Designing a minibinder against a PHP family phosphoesterase

The target is a putative metal-dependent phosphoesterase of the PHP family, from Spirochaetaceae.

Target sequence: MKSSRLRLVADLHNHSCVSPCAALEMSPRAMAERARELGIDILGLTDHNTTANCPAFGYWCRELGIIPVFGMEITTIEELHVLALFATEQAASAFDAELFPLYRSIPNRPERWGDQVIVDKDDMIIGEIELHLTSGAMQIGLTELAGRIRIAGGMCIPAHIDRPTTSVTSQLGALPPGDFSALEIVRLPPPIGTRGLPLVCDSDAHYLADMGKRSFVAEMTRPDFSSLQEAVEAGRVQLSVVG

Starting binder sequence: MDFLFDFLIPPNKDFLNKKLDRYGIDEEELDEEFRKLYEPYKDRYEALRRALRSSSSDDDRREARDELNQLRMRLLERLLEALRAIKERRDEDE

Folding the sequences together gives this model.
Amino acid sequence: MKSSRLRLVADLHNHSCVSPCAALEMSPRAMAERARELGIDILGLTDHNTTANCPAFGYWCRELGIIPVFGMEITTIEELHVLALFATEQAASAFDAELFPLYRSIPNRPERWGDQVIVDKDDMIIGEIELHLTSGAMQIGLTELAGRIRIAGGMCIPAHIDRPTTSVTSQLGALPPGDFSALEIVRLPPPIGTRGLPLVCDSDAHYLADMGKRSFVAEMTRPDFSSLQEAVEAGRVQLSVVG
Amino acid sequence: MDFLFDFLIPPNKDFLNKKLDRYGIDEEELDEEFRKLYEPYKDRYEALRRALRSSSSDDDRREARDELNQLRMRLLERLLEALRAIKERRDEDE
């Protein structure tokens, strides 16, 4: 046996300033800088129902030597959250464009719900998203969505399955069929049967102070997305939470 | 107001101006709120600017630029929060 495994720290579930519930200072630049300070090797960007800040995120992760994971936190028709995670900004953006016609929501009210800002690499605001990103839903079910994510080359991870809202547990009471890479939990043990699927944990950060609150160590052969996916799906992970 | 708006640069200043227009809030109202919001950060802002000018290390200059950028975004967030509060009060009074 010639190759050794890398043990890399991952936090795959974070929100930037385009998410209305996240701080404006939660820019892709600030997130990547914070991740470097915390020793996070693999960082995911998963804004609600959009990939719009992934370009600035990819830029700063590359500048700081952090492995970026591009994606979004999708609200399904069951009103639960799912992470769709990809190796490249291009794959994430293409999937976003494929799904966007299914998104049903109302116009944002920034004075009530917060601004939804798109930034460039220099933290200059270059746009806003007009549809409210957290009160809407993609008109697609979890099982079908998982299949589409897999076809697009991504990982599908039902988010925070143990939360009392917007989770598989709260909306469905049991894990439905689907091609899931893993299940995300907030604490052990999971409240429903997992069919033996691997578990991960992530910060779900909306503020810089919450980044790295939860993370996992992945045992990987290479420092890239495909090796991360292989490690996660094989259960070669060590979670920061215990129970 | 001259030094206060030098803190924000064109795309972000333009964004703020669009919000003032959207909410019907006078720039004078914002000036008073900005002074209150800026005062706790004034010494840090000036210290970061001095560090950027006088540092001999590329790493130290980069750290100062990063902190200055974060401070600008934090202050912009505080301003937007103040604008939302003013708008909400006006809507309640109607």

All structures and mutation effects described here come from computational prediction, and none has been measured.

The first design carries R84I in helix 4 of the binder. Set against the baseline, meaning the best design so far and here the starting sequence, it is predicted to be a much weaker binder. R84 lies against the target's P110 and E111 and forms a salt bridge with its D115. Isoleucine is shorter and uncharged, so it cannot keep that bridge, which may matter in this baseline. The variant has no reliably predicted position on the target, so the explanation rests on the old contacts alone.

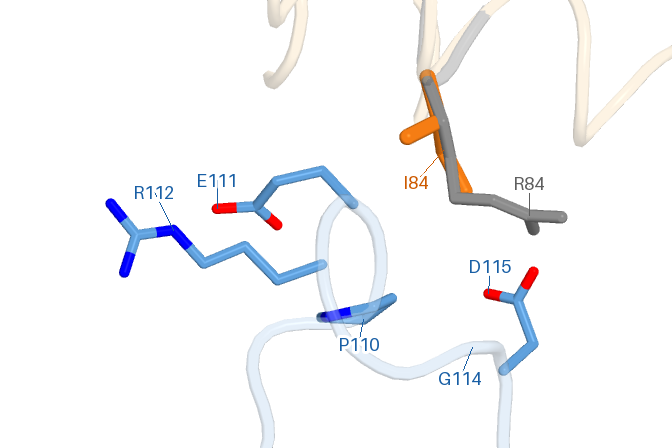
R84I near target P110, E111 and D115, with the variant laid onto the baseline pose, the old side chain in gray, the new one in orange and target residues in blue. The close-ups each come from a single predicted structure, whose polar contacts are dashed; the description keeps to bonds found in a majority of the models.

The next design combines D66N, R74N and E77W, all in helix 4, and the prediction is a large loss of binding. In the baseline, D66 forms a salt bridge with target R29, and R74 forms one with target E25. E77 rests on target A23 and L24 and hydrogen bonds to the L24 backbone. The mutations remove both charge pairs and put a bulky ring in place of a backbone-binding side chain. No dependable pose emerges, and the loss cannot be assigned to any one change.

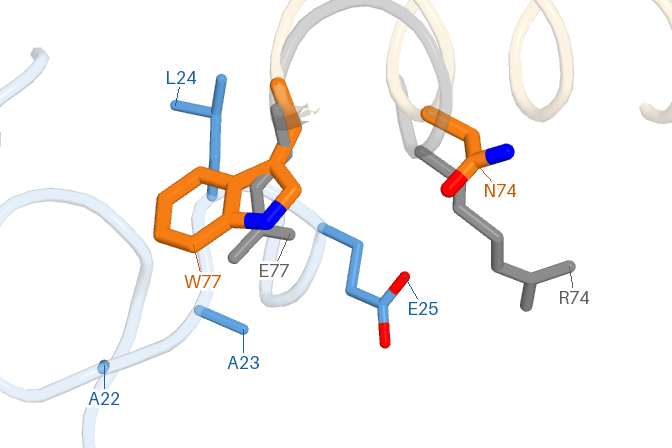
E77W and R74N beside target A23, L24 and E25.

Between the baseline and a design with R22Q, N69S and E77T, the better predicted binder is the baseline, by a wide margin. R22, in binder helix 2, leans on target P110, while N69, in helix 4, hydrogen bonds to target D123. All three replacements are polar but shorter than the originals, so they may fall short of their partners, including the target L24 backbone that E77 reaches. The variant's placement is uncertain, and the three effects cannot be separated.

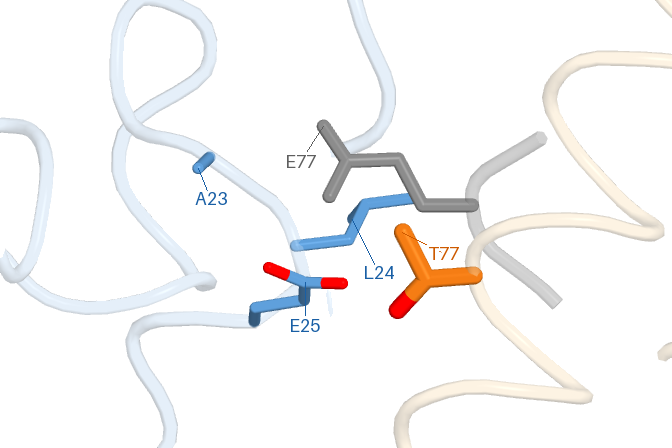
E77T beside target A23, L24 and E25.

The R84E design is predicted to bind far more weakly than the baseline, with no settled pose. Glutamate removes the salt bridge to target D115 and would bring a negative charge close to both D115 and E111. Repulsion is plausible, but neutral isoleucine also fares badly here, so the simpler inference is that this baseline relies on the arginine's contacts.

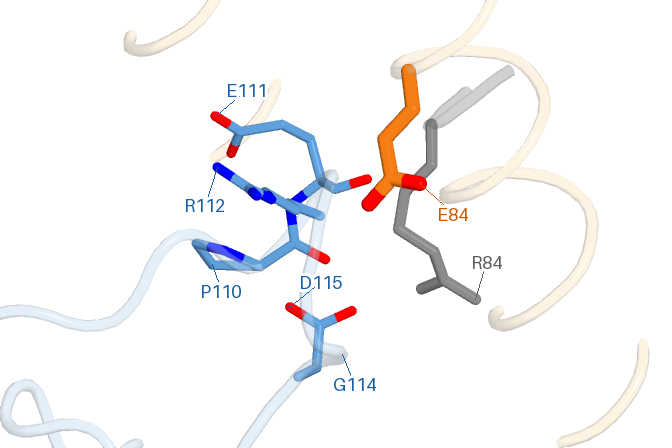
R84E near target P110, E111 and D115.

For N69K, the computed result is a large drop in binding. N69 both touches target D123 and hydrogen bonds to it. A lysine might seem a natural partner for an aspartate, yet the variant finds no convincing position on the target. The short amide probably fits a spacing that the longer, more flexible lysine does not, and complementary charge does not make up the difference.

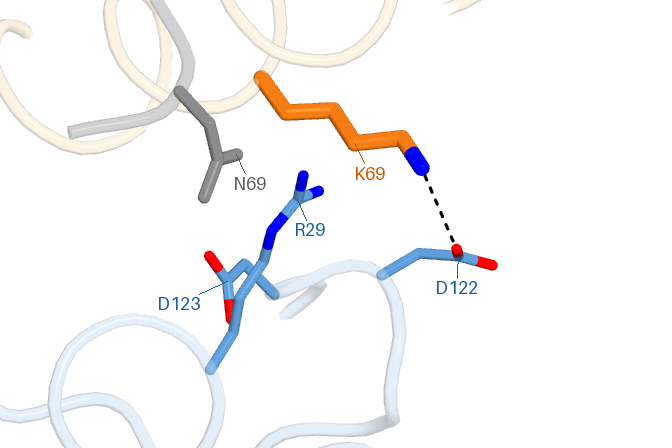
N69K near target R29, D122 and D123.

Of the baseline and the K19A design, the baseline is expected to be much the better binder. K19 projects from binder helix 2 and forms salt bridges with target D115 and E128. Alanine suits a helix but has neither the reach nor the charge to engage these acidic residues. The prediction no longer places the binder with any certainty, which suggests that the bridges help anchor it.

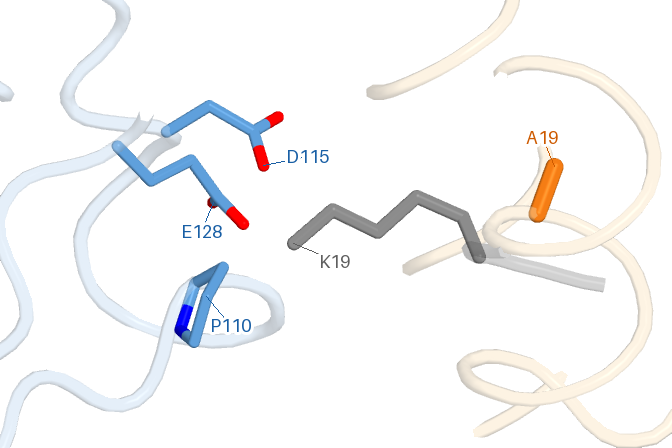
K19A near target P110, D115 and E128, with the variant laid onto the baseline pose.

K19T, at the same position, also gives a far weaker predicted binder than the baseline, again without a reliable pose. Threonine offers a hydroxyl group, but it is short and neutral. Taken with the alanine result, this suggests that target D115 and E128 call for a long, positively charged partner, and that polarity alone is not enough.

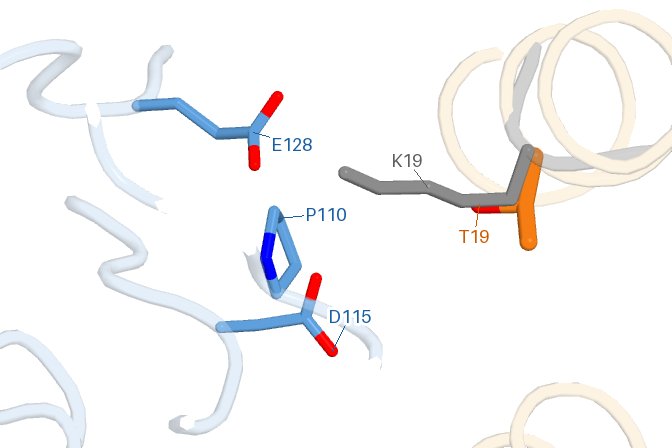
K19T near target P110, D115 and E128, with the variant laid onto the baseline pose.

The prediction for N69Y is a large loss of binding. Tyrosine can donate a hydrogen bond, as the asparagine does to target D123, but its hydroxyl sits at the far end of a rigid ring. The variant's pose is unresolved, so no clash can be confirmed. Still, lysine and tyrosine are both larger than asparagine, and limited room beside D123 would account for both results.

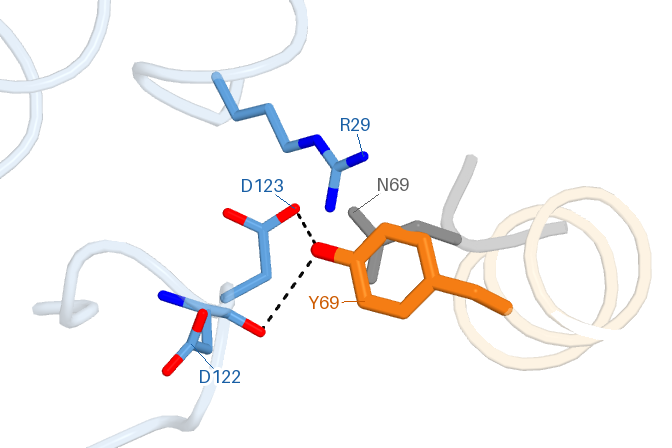
N69Y near target R29, D122 and D123.

Between the baseline and the Q70I design, neither is predicted to be the better binder. Q70, in helix 4, hydrogen bonds to target E33, and isoleucine gives up that bond for a hydrophobic contact with target L208. Elsewhere, binder R22 and Y23 lose touch with target P110 and E111, while binder E77 is no longer close to the like-charged target E25. These gains and losses appear to cancel. The mutation is not kept, and the baseline remains the starting sequence.

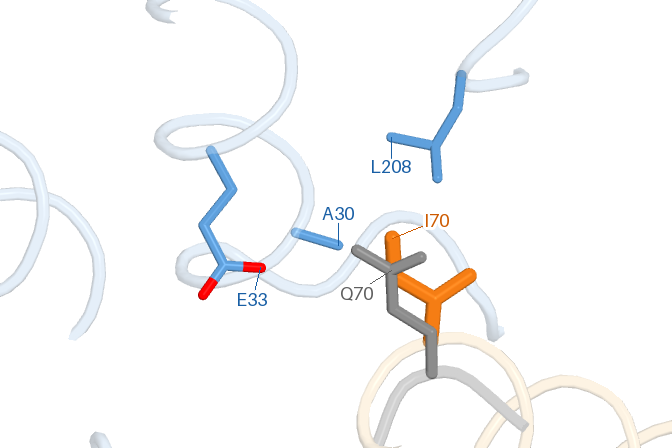
Q70I among target A30, E33 and L208.

A design with F15V, N69D and E77K is modelled as a much weaker binder than the baseline. F15, in helix 2, spreads its ring across target D115, V117, I125 and E128, a surface that valine is too small to cover. N69D would set a negative charge against target D123. E77K could complement target E25, but lysine cannot accept a hydrogen bond from the L24 backbone. With three changes and no trustworthy pose, these remain only possible causes.

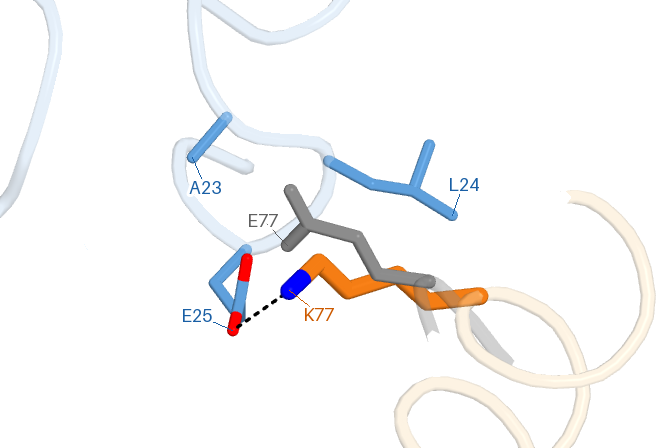
E77K beside target A23, L24 and E25.

For M73E, the predicted effect on binding is a large loss. M73, in helix 4, lies against target L24 and D123. Glutamate would put a charge against the leucine and a like charge near the aspartate, so it probably suits neither neighbor as well as the flexible, nonpolar methionine does. The variant cannot be placed dependably on the target.

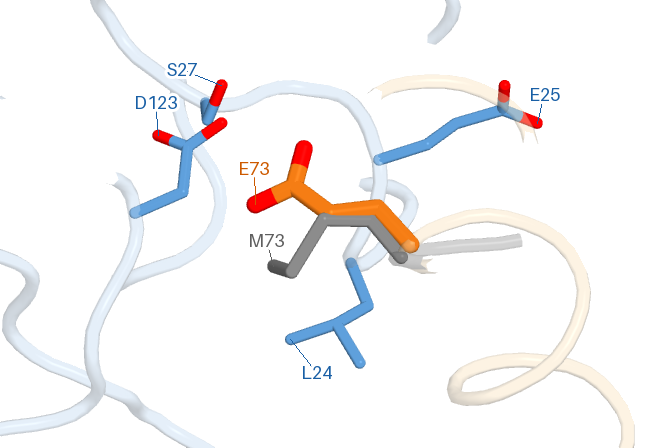
M73E among target L24, E25 and D123, with the variant laid onto the baseline pose.

Of the baseline and a design with R22K, Y23W and L80K, the baseline is by far the better predicted binder. R22 and Y23, in helix 2, rest on target P110 and E111 respectively, and L80, in helix 4, only grazes target L24 and D115. The first two mutations keep the general chemistry but change the shape, while the third puts a charge in place of a hydrophobic side chain. The pose becomes uncertain, and the old contacts do not show which change is responsible.

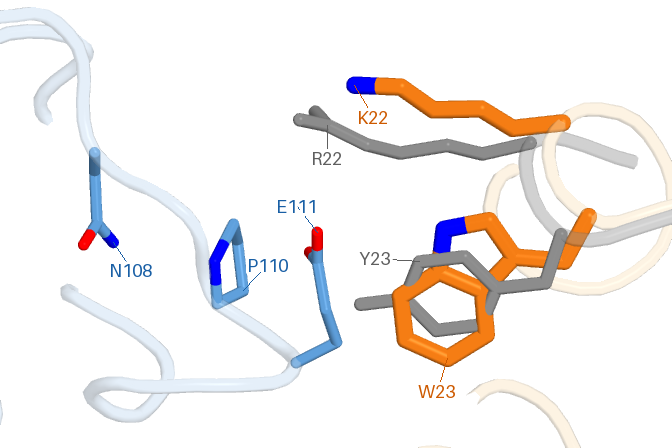
R22K and Y23W near target N108, P110 and E111, with the variant laid onto the baseline pose.

The design with D66N alone is predicted to be a stronger binder than the baseline. D66 forms a salt bridge with target R29 but also sits close to the negative charge of target E33. Asparagine gives up the bridge and settles against E33, so relief of repulsion seems to outweigh the lost pairing. The gain comes even though binder R84 loses contact with target P110 and binder K87 with target E111. It also suggests that the earlier loss with D66N, R74N and E77W owed more to the other two mutations. D66N is carried forward as the new baseline.

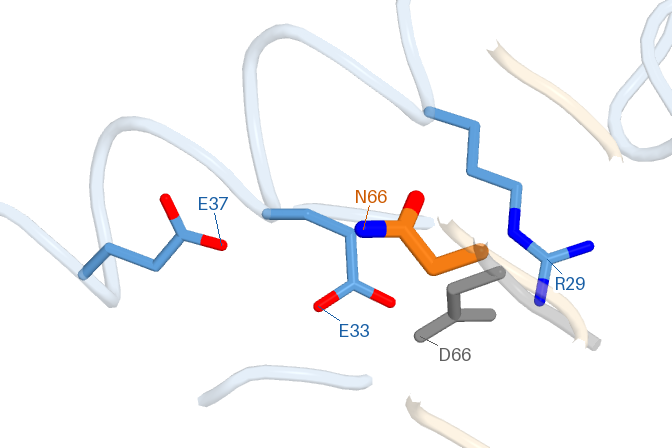
D66N near target R29, E33 and E37.

For N12S, added to this baseline, the prediction is a large loss of binding. N12 sits in a binder loop and, in the starting complex, hydrogen bonds to the backbone of target D123 and I125 while touching M124 and I125. An amide can donate and accept hydrogen bonds through separate atoms, which suits an exposed stretch of backbone. The shorter serine probably cannot span it. No reliable pose remains, and N12 is retained.

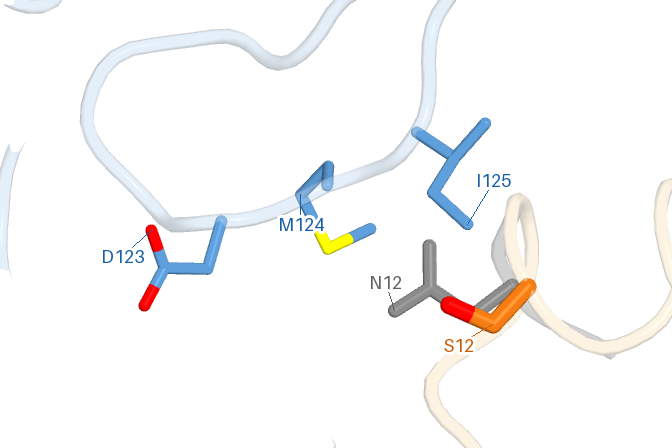
N12S beside target D123, M124 and I125.

Between the baseline and the R65Q design, the variant is predicted to be much the better binder. R65, in helix 4, makes only a glancing contact with target R29, whereas the neutral glutamine lies against it. Binder R62 also joins the interface, with a backbone hydrogen bond to target R29, a salt bridge to E33 and a contact with W60, although binder E77 loses its contact with target A23. Removing a positive charge beside R29 plausibly lets this part of the helix sit more closely on the target. R65Q joins D66N in the baseline.

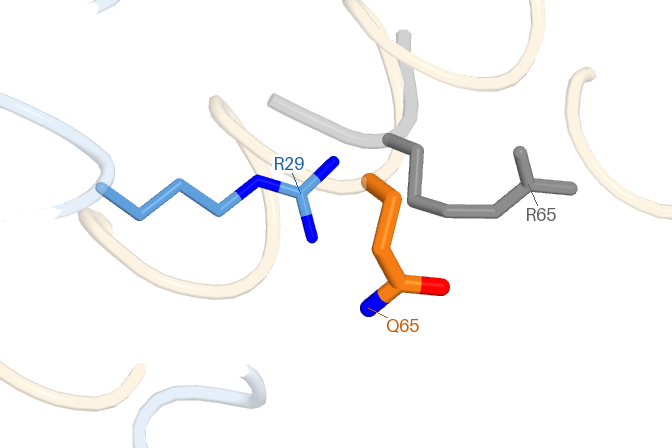
R65Q beside target R29.

A design adding E63K, E77Q and R84I, all in helix 4, is a stronger predicted binder than that baseline. Position 63 has no steady contact with the target before or after. Q77 keeps the contact with target L24 and the hydrogen bond to its backbone, while shedding a negative charge. I84 rests on target E111, as R84 did. Elsewhere, binder R22 regains target P110 and binder R62 adds packing against target E33, while binder Y23 loses a hydrogen bond to target E111.

The contacts do not clearly explain the gain, and no single mutation can be credited, although together they make the binder less negative toward a largely acidic site. R84I was very costly in the starting design, but in this baseline R84 no longer bridges to target D115, so there may be less to lose. All three mutations are kept.

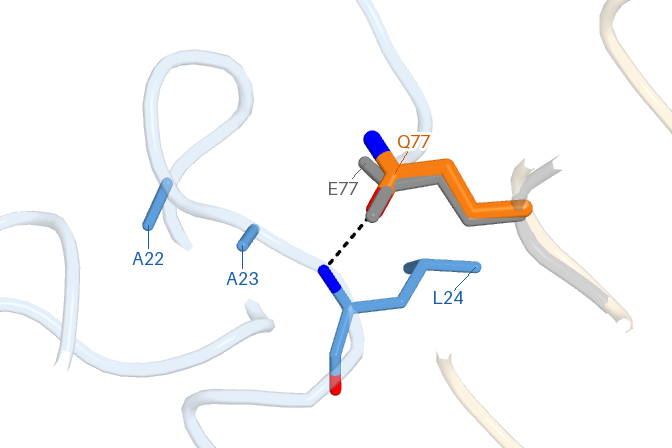
E77Q beside target A22, A23 and L24.

The best design overall carries E63K, R65Q, D66N, E77Q and R84I. It has a confidently modelled interface and is predicted to bind far better than the starting design.

Final binder sequence: MDFLFDFLIPPNKDFLNKKLDRYGIDEEELDEEFRKLYEPYKDRYEALRRALRSSSSDDDRRKAQNELNQLRMRLLQRLLEALIAIKERRDEDE

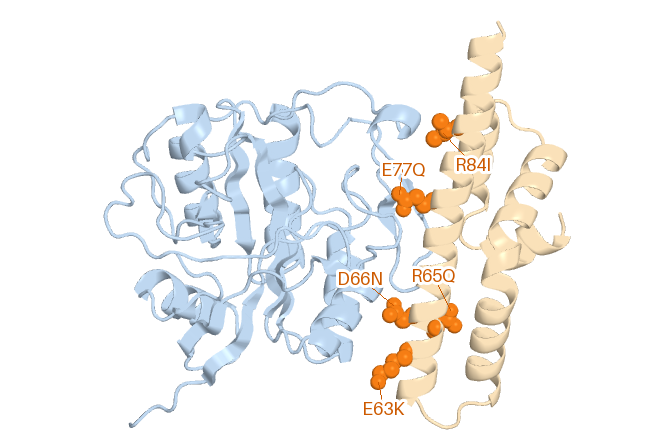
The whole final complex, with the target in pale blue, the binder in pale orange and the side chains that differ from the start as orange spheres.

For this target, the predictions favor a long, positive side chain at binder position 19, facing target D115 and E128, and an asparagine at 12 beside target I125. The aromatic F15 covers target V117 and I125 in the final model, though it is never mutated alone. Along helix 4, they favor a compact amide at 69 for target D123, a nonpolar methionine at 73 against target L24, and a side chain at 77 that can hydrogen bond to the L24 backbone, with R74 pairing with target E25. Near target R29 and E33, neutral amides at 65 and 66 are preferred, alongside a binder R62 that reaches E33 and W60.

The predictions disfavor shortening the side chains at 12 and 19, enlarging the one at 69, making 73 acidic, and placing like charges beside target R29 or E33. Position 70 tolerates a hydrophobic replacement without benefit. Position 84 appears to depend on context, and its arginine is best kept while it bridges to target D115.